# Mutating an antibody Fv against a Rieske domain-containing protein

The target, a Rieske domain-containing protein from Nitrososphaerota: MKTSLKENDVKEGKLVKVGIDKKSIVLTRVTGKLYAMDSVCSHKGGPLEQGKLEGYNLICPWHGGHFDIRNAKASPSTHWVTDLHSYPVSVDSADGKISVDTG

The starting Fv, numbered sequentially along each chain: VH: EVQLVESGGGLVQPGGSLRLSCAASGYTSDDLIIHWVRQAPGKGLEWIGGILFDDGDTIFSPKFKGRFTISADTSKNTAYLQMNSLRAEDTAVYYCARNPWFAGFRYWGQGTLVTVSS VL: DIQMTQSPSSLSASVGDRVTITCRASSSEVFNLLHWYQQKPGKAPKLLIYSASTLQSGVPSRFSGSRSGTDFTLTISSLQPEDFATYYCQQDYYYFTFGQGTKVEIK

Backbone model:
């Protein structure tokens, strides 16, 4: 699904929430590459887009659940969270808009 | 502002039990983990574990898993560290601490001394 | 598990000296999830630097932190009398692991 965001609207290390196909998704950029995963924490529904990103480690602002932004896998060390979903991201060469493949 | 006050330390014989308390104030549901960290005399800091205040889930250092238990009473805003079958090597100052948003242990109590000796 | 190896274990320095303490993480996944503490005898640790290089509020600017890969450095640019203490690094990427500490003593 195409978003209204252009590639440069998602800055390095910044977390941007979008709604796509009934999903709440967080977008970010790490070392120039775009990543997308679910934005709702699997523990208590915390807003991951308001969290902290350190390297590839996305940290929920409520209870500090750790997710790997590359694959949305939960860290075993924060066992109260479970795996979320990651989504492929592409950029349309014609208009520079970001698309997220939600299946 | 966040305040943490430990209590319950003291002298206990080997094999004994002790429950430490950490009374917390100054925070709401958005910083819900109380951690326990200990320090043996002349030694370094050692993280024991913590508890998520709102649902009672615990996290433990692999070293301490199964040795101690951590619980909470949310009506008293208090966390507990239960220590059983104590040994001399458990002699330490025990701190409670908070690490909001995984940005370092910013808030510490004053510590409570546990001495395990005959 | 992630181990944090501090060096040196102790050092002697004079007021005005530049002091450098290092901490090596056993995993590159730590990134900036490393913090520095100062502890004086009989007191709780005090957070100095968080997220590798961010100075905690109220901490003097002579303290600084940096990261190069898995190597983390705490620097005191001009040692003051109140800086004689033990310093710890600590990671929170995977559980919470402290380094063994570096004692800074008066020469």
């Amino acid at each position: 699904m195409k978003t209204s965001l252009k590639e440069n609207d998602v800055k390095e290390g910044k977390l941007v929430k979008v709604g796509i196909d009934k999903k709440s998704i967080v977008l970010t950029r790490v070392t120039g590459k775009l990543y997308a995963m679910d934005s709702v924490c699997s523990h208590k529904g915390g807003p991951l887009e308001q969290g902290k990103l350190e390297g590839y480690n996305l940290i929920c602002p409520w209870h500090g659940g750790h997710f790997d932004i590359r694959n949305a896998k939960a860290s075993p060390s924060t066992h109260w969270v479970t795996d979320l979903h990651s989504y492929p991201v592409s950029v349309d060469s014609a208009d520079g808009k970001i698309s997220v493949d939600t299946g | 502002e966040v305040q943490l006050v430990e209590s319950g330390g003291g002298l206990v014989q080997p094999g004994g039990s002790l429950r430490l308390s950490c009374a917390a104030s100054g925070y709401t549901s958005d910083d819900l983990i109380i951690h326990w960290v200990r320090q043996a005399p002349g030694k370094g800091l050692e993280w024991i574990g913590g508890i998520l205040f709102d649902d009672g889930d615990t996290i433990f250092s692999p070293k301490f898993k199964g040795r101690f238990t951590i619980s909470a009473d949310t009506s008293k805003n208090t966390a507990y560290l239960q220590m059983n079958s104590l040994r001399a090597e458990d002699t330490a100052v025990y701190y409670c601490a908070r690490n909001p948003w995984f940005a370092g242990f910013r808030y510490w109590g004053q510590g409570t001394l546990v001495t395990v000796s005959s | 598990d992630i181990q944090m190896t501090q060096s040196p274990s102790s050092l002697s320095a004079s007021v005005g000296d530049r002091v450098t303490i290092t901490c090596r993480a056993s995993s590159s996944e730590v990134f900036n999830l490393l913090h520095w503490y100062q502890q004086k005898p009989g007191k709780a640790p005090k957070l100095l630097i968080y997220s590798a290089s961010t100075l905690q509020s109220g901490v003097p600017s002579r303290f600084s932190g940096s990261r190069s890969g898995t190597d983390f450095t705490l620097t005191i640019s001009s040692l003051q009398p109140e800086d004689f203490a033990t310093y710890y690094c600590q990671q929170d990427y995977y559980y919470f692991t402290f380094g063994q500490g570096t004692k800074v003593e008066i020469k």

All structures and binding outcomes here were predicted by computation, and none was measured in an experiment.

## CDR-H3, CDR-H2 and the interface rim

In the first step, VH F102I was flagged as probably far looser than the template, the best design so far (here the starting Fv). Phe102 in CDR-H3 had packed against the target's Gly64 and His66, whereas the isoleucine variant could not be placed reliably. A branched side chain may have been a poor substitute for a flat ring.

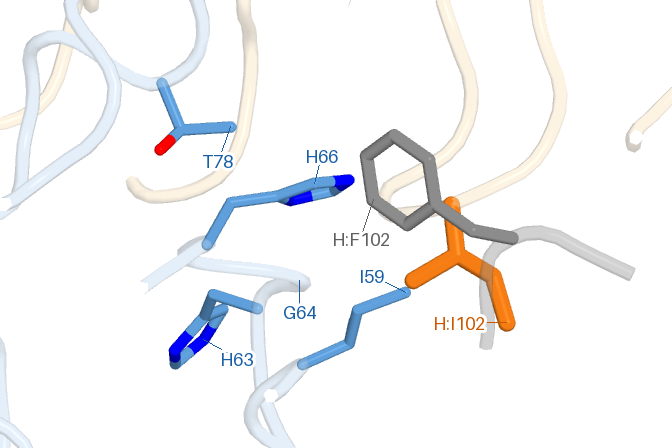
VH F102I, with the old side chain in gray, the new one in orange, and target residues including Gly64 and His66 in blue. Throughout, dashed lines are the polar contacts of just the one model drawn; the description keeps to bonds found in a majority of the models.

Against the target, the VH L52M+W101Y variant was predicted to perform far worse than the template. Leu52 in CDR-H2 had rested on the target's His63 and Trp80, and Trp101 in CDR-H3 on its Pro61. No dependable complex emerged, and neither mutation could be blamed alone.

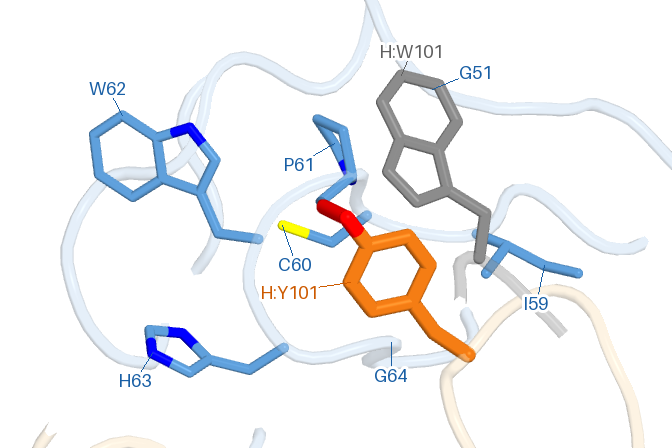
VH W101Y beside target Pro61, Trp62 and His63.

Predicted binding with VL D92L worsened. Asp92 in CDR-L3 had only grazed the target's His66, yet with leucine the binding mode became uncertain. So faint a contact did not explain the loss.

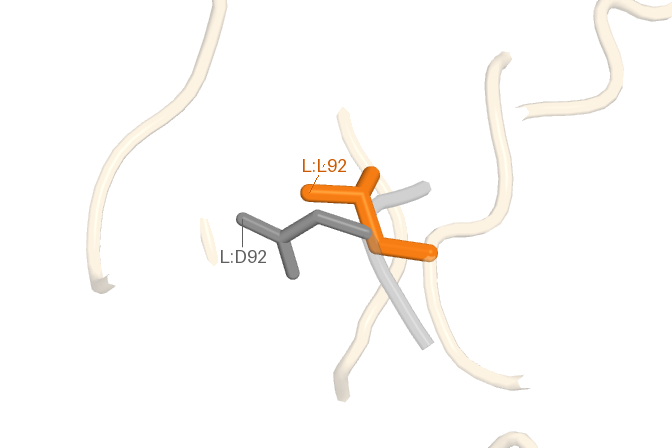
VL D92L, with no target residue near enough to draw.

VH D30T came out as probably indistinguishable from the template, which was kept. This CDR-H1 residue went from brushing the target's Trp62 to brushing its His63, suggesting that its charge mattered little.

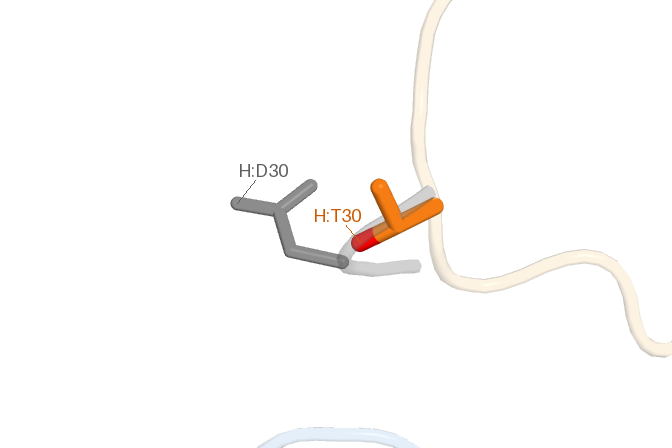
VH D30T, with no target residue within drawing range.

## The tip of CDR-H3

In the model, the VH W101P variant performed far better and became the template. Proline kept tryptophan's contact with the target's Pro61. Meanwhile, neighbouring VH Phe102 left target Gly64 and His66 and picked up Gly51, Lys52 and Pro61. Proline is compact and restricts the backbone, so it may have reshaped the loop and seated the adjacent ring more favorably.

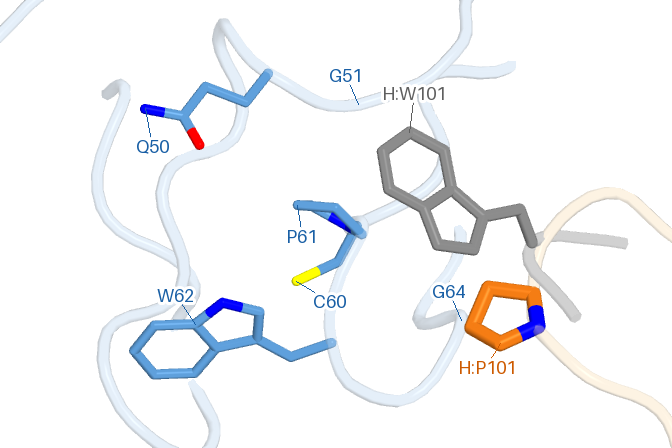
VH W101P beside target Gly51, Pro61 and Gly64.

Predicted binding with VH F102W improved, and the mutation was carried forward. Tryptophan retained phenylalanine's packing on the target's Gly51, Lys52, Ile59 and Pro61, though not on Cys60. VH Pro101 gained target Gly64, while VL Ser51 lost its hydrogen bond to target Lys52. The broader ring plausibly covered this patch better, since glycine leaves backbone exposed and the other residues offer nonpolar surface.

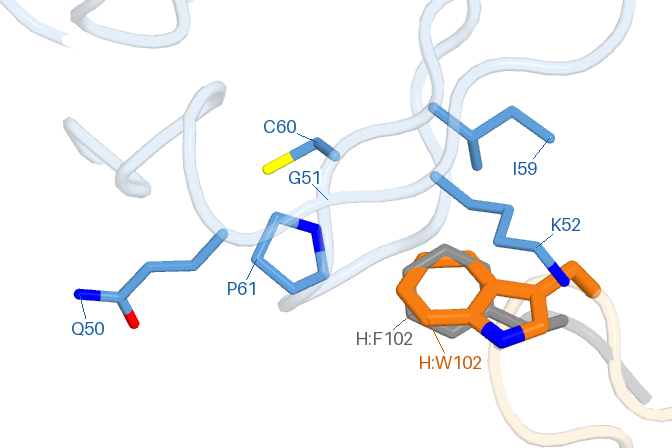
VH F102W among target Gly51, Lys52, Ile59 and Pro61.

## CDR-L3, CDR-H1 and CDR-L1

VL D92Y was flagged as probably far looser than the template. Like aspartate, tyrosine scarcely reached the target's His66, and it also skimmed Ile59. Elsewhere, VH Ile33 lost its packing on target His63, and VL Leu33 moved from target Ile59 to Asn57. New contacts, VH Asp57 on target Trp80 and a salt bridge from VL Glu29 to target Arg70, apparently did not compensate. Since leucine had also fared poorly, position 92 seemed to disfavor larger hydrophobic residues.

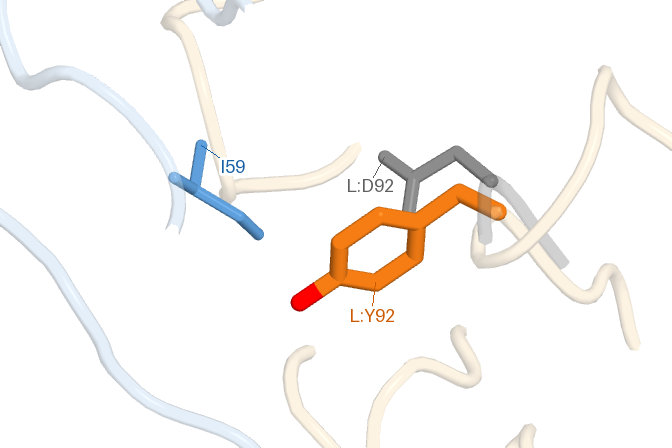
VL D92Y beside target Ile59.

The VH D31Y+P100R variant was predicted to outperform the template and replaced it. In CDR-H1, Asp31 had hardly met the target's His63, whereas Tyr31 packed on both Trp62 and His63. Position 100 in CDR-H3 made no lasting target contact as either proline or arginine. Ring-on-ring packing was an appealing explanation, but arginine could have acted through loop shape, and neither mutation was tried alone.

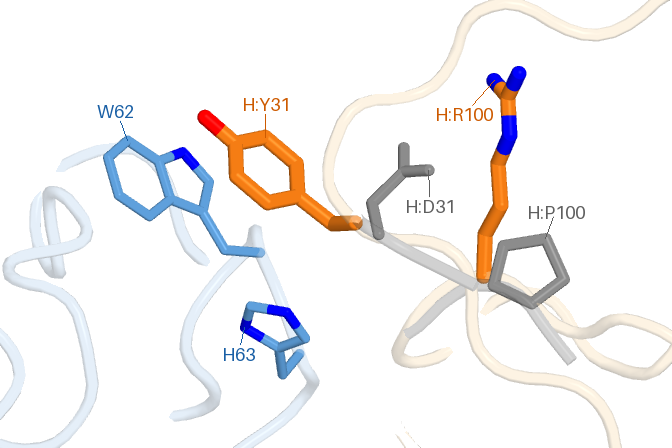
VH D31Y+P100R, with target Trp62 and His63.

Computed binding with VL L33Y worsened sharply. Leu33 in CDR-L1 had lain against the target's Glu54 and Ile59, and the tyrosine variant found no convincing placement. The site may have needed leucine's particular size and nonpolar shape.

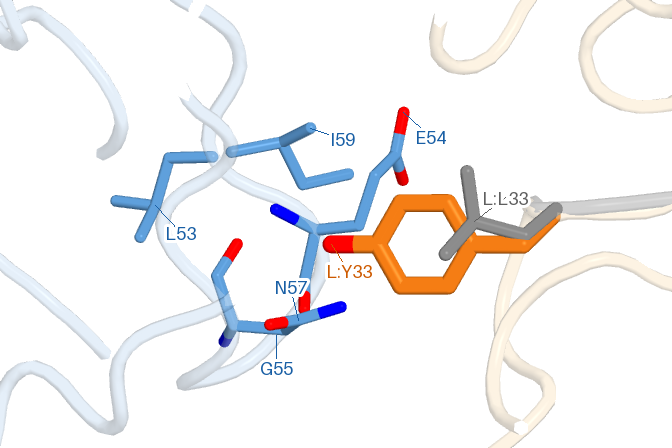
VL L33Y laid onto the earlier design's pose, near target Glu54, Asn57 and Ile59.

VL F31Y+D92E was flagged as probably indistinguishable from the template and was not adopted. Tyr31 in CDR-L1 packed on the target's Glu54 and Gly55 as phenylalanine had, and Glu92 remained at the fringe of target His66. VH Asp57 gained a contact with target Trp80. Preserving the ring at 31 and the acid at 92 likely made these mutations easy to accommodate.

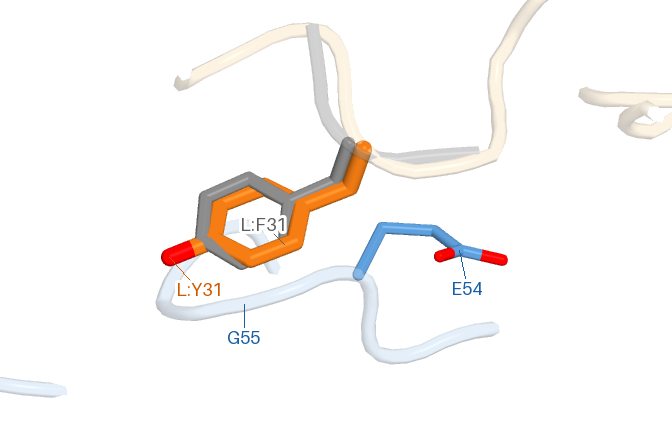
VL F31Y beside target Glu54 and Gly55.

Against the target, the VH I33T + VL F31Y variant was predicted to perform on par with the template, which stayed. In CDR-H1, the smaller threonine largely gave up isoleucine's packing on target His63. VL Tyr31 again covered target Glu54 and Gly55, and VH Asp57 again met Trp80. Either the Ile33 contact was dispensable or the other changes offset its loss.

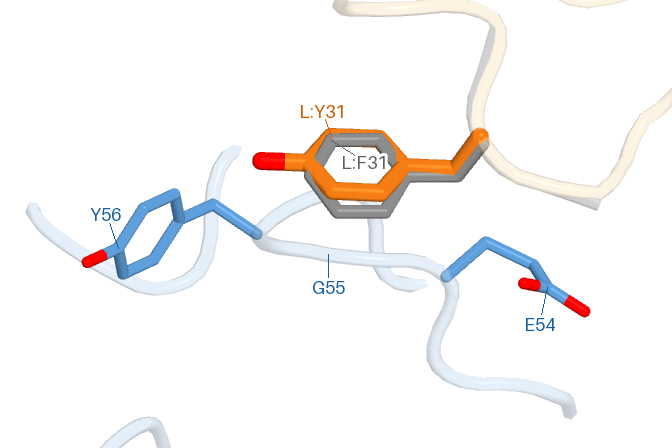
VL F31Y with target Glu54, Gly55 and Tyr56.

## The VL contacts from Glu54 to Ser77

Predicted binding with VL L33N+Y95T worsened greatly. Leu33 had packed on the target's Glu54 and Ile59, and Tyr95 in CDR-L3 on its Ser77, but the double mutant gave no trustworthy complex. Polar asparagine may have suited the target's Ile59 poorly, although this step could not separate the mutations.

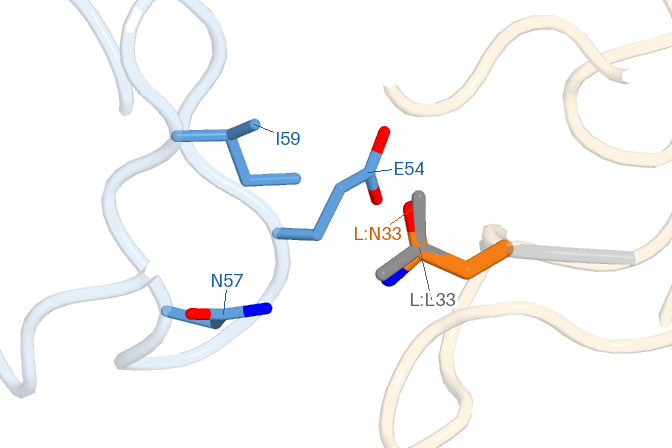
VL L33N overlaid on the earlier design's pose, near target Glu54, Asn57 and Ile59.

VL Y95T alone was flagged as probably looser than the template. Threonine only just reached the target's Ser77, suggesting that tyrosine's length was useful. The drop was smaller than with L33N+Y95T, implying that L33N had added a cost of its own.

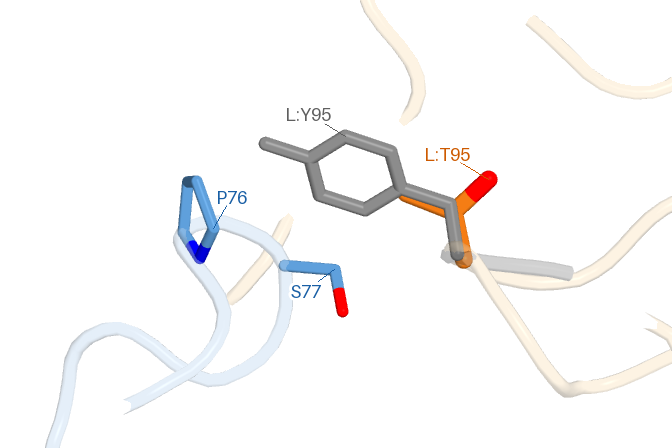
VL Y95T beside target Pro76 and Ser77.

In the model, the VL Y93F variant performed on par with the template and was not kept. This CDR-L3 residue still packed on the target's Asn57 and made a backbone hydrogen bond to His66. Neither contact appeared to need the hydroxyl.

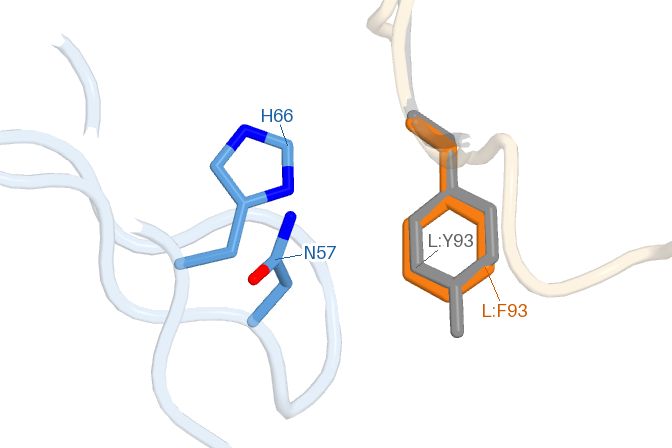
VL Y93F with target Asn57 and His66.

Predicted binding with VL N32Y worsened. Asn32 in CDR-L1 had both packed against and hydrogen-bonded to the target's Glu54, while tyrosine made only a glancing contact. The short amide was probably better positioned to meet the acidic residue.

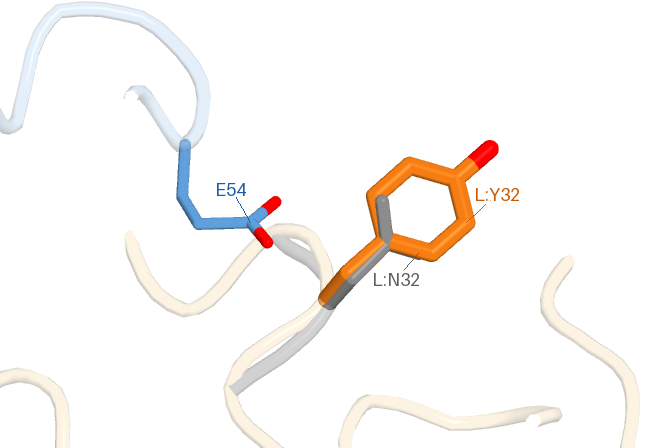
VL N32Y beside target Glu54.

## The VH contacts from Pro61 to Gly64

VH Y31Q+P101Y was flagged as probably far looser than the template. Tyr31 had packed on the target's Trp62 and His63, and Pro101 on its Pro61 and Gly64. The variant could not be positioned with confidence. Losing either the aromatic packing or proline's backbone constraint could have been responsible.

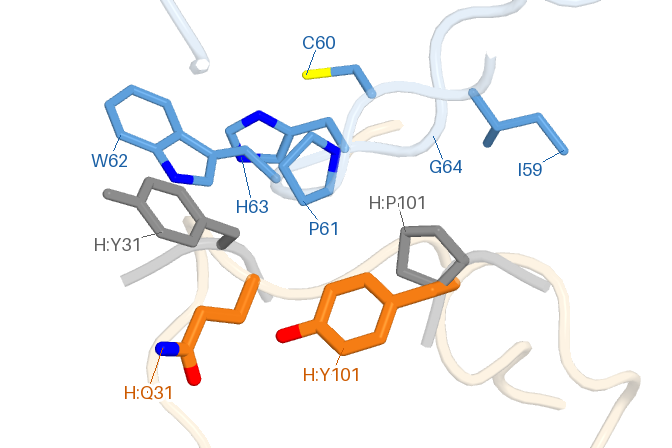
VH Y31Q+P101Y near target Pro61, Trp62, His63 and Gly64.

## What the predictions favor

The best design carried VH D31Y+P100R+W101P+F102W with an unchanged VL. It was predicted to bind far better than the starting Fv, with a confidently modelled interface.

Its sequence: VH: EVQLVESGGGLVQPGGSLRLSCAASGYTSDYLIIHWVRQAPGKGLEWIGGILFDDGDTIFSPKFKGRFTISADTSKNTAYLQMNSLRAEDTAVYYCARNRPWAGFRYWGQGTLVTVSS VL: DIQMTQSPSSLSASVGDRVTITCRASSSEVFNLLHWYQQKPGKAPKLLIYSASTLQSGVPSRFSGSRSGTDFTLTISSLQPEDFATYYCQQDYYYFTFGQGTKVEIK

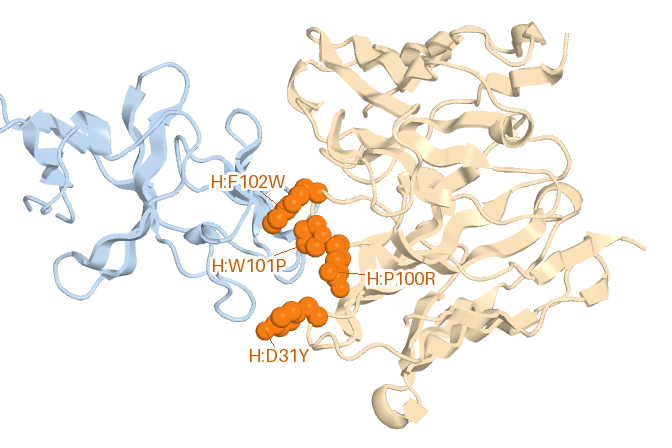
The whole final complex, with the target in pale blue, the Fv in pale orange, and side chains that differ from the start as orange spheres.

In VH, the predictions favor proline at 101 against target Pro61 and Gly64, followed by a broad aromatic at 102 over Gly51, Lys52, Ile59 and Pro61. They also favor Tyr31 on target Trp62 and His63, though only as tested with Arg100. CDR-H2 stayed intact, with Leu52 and Ile59 packing on target Trp80, and Asp54, Asp55 and the Thr58 backbone hydrogen-bonding to target His63, His43 and His79, respectively. Those contacts were never tested individually.

In VL, they favor a short amide at 32 for target Glu54, leucine at 33 against target Ile59, tyrosine at 95 to reach target Ser77, and an acidic residue at 92. Either phenylalanine or tyrosine appeared acceptable at 31 and 93.

They argue against isoleucine at VH 102, tyrosine at VL 32, tyrosine or asparagine at VL 33, larger hydrophobic residues at VL 92, and threonine at VL 95. Tyrosine at VH 101 is also suspect, although it only appeared alongside other mutations.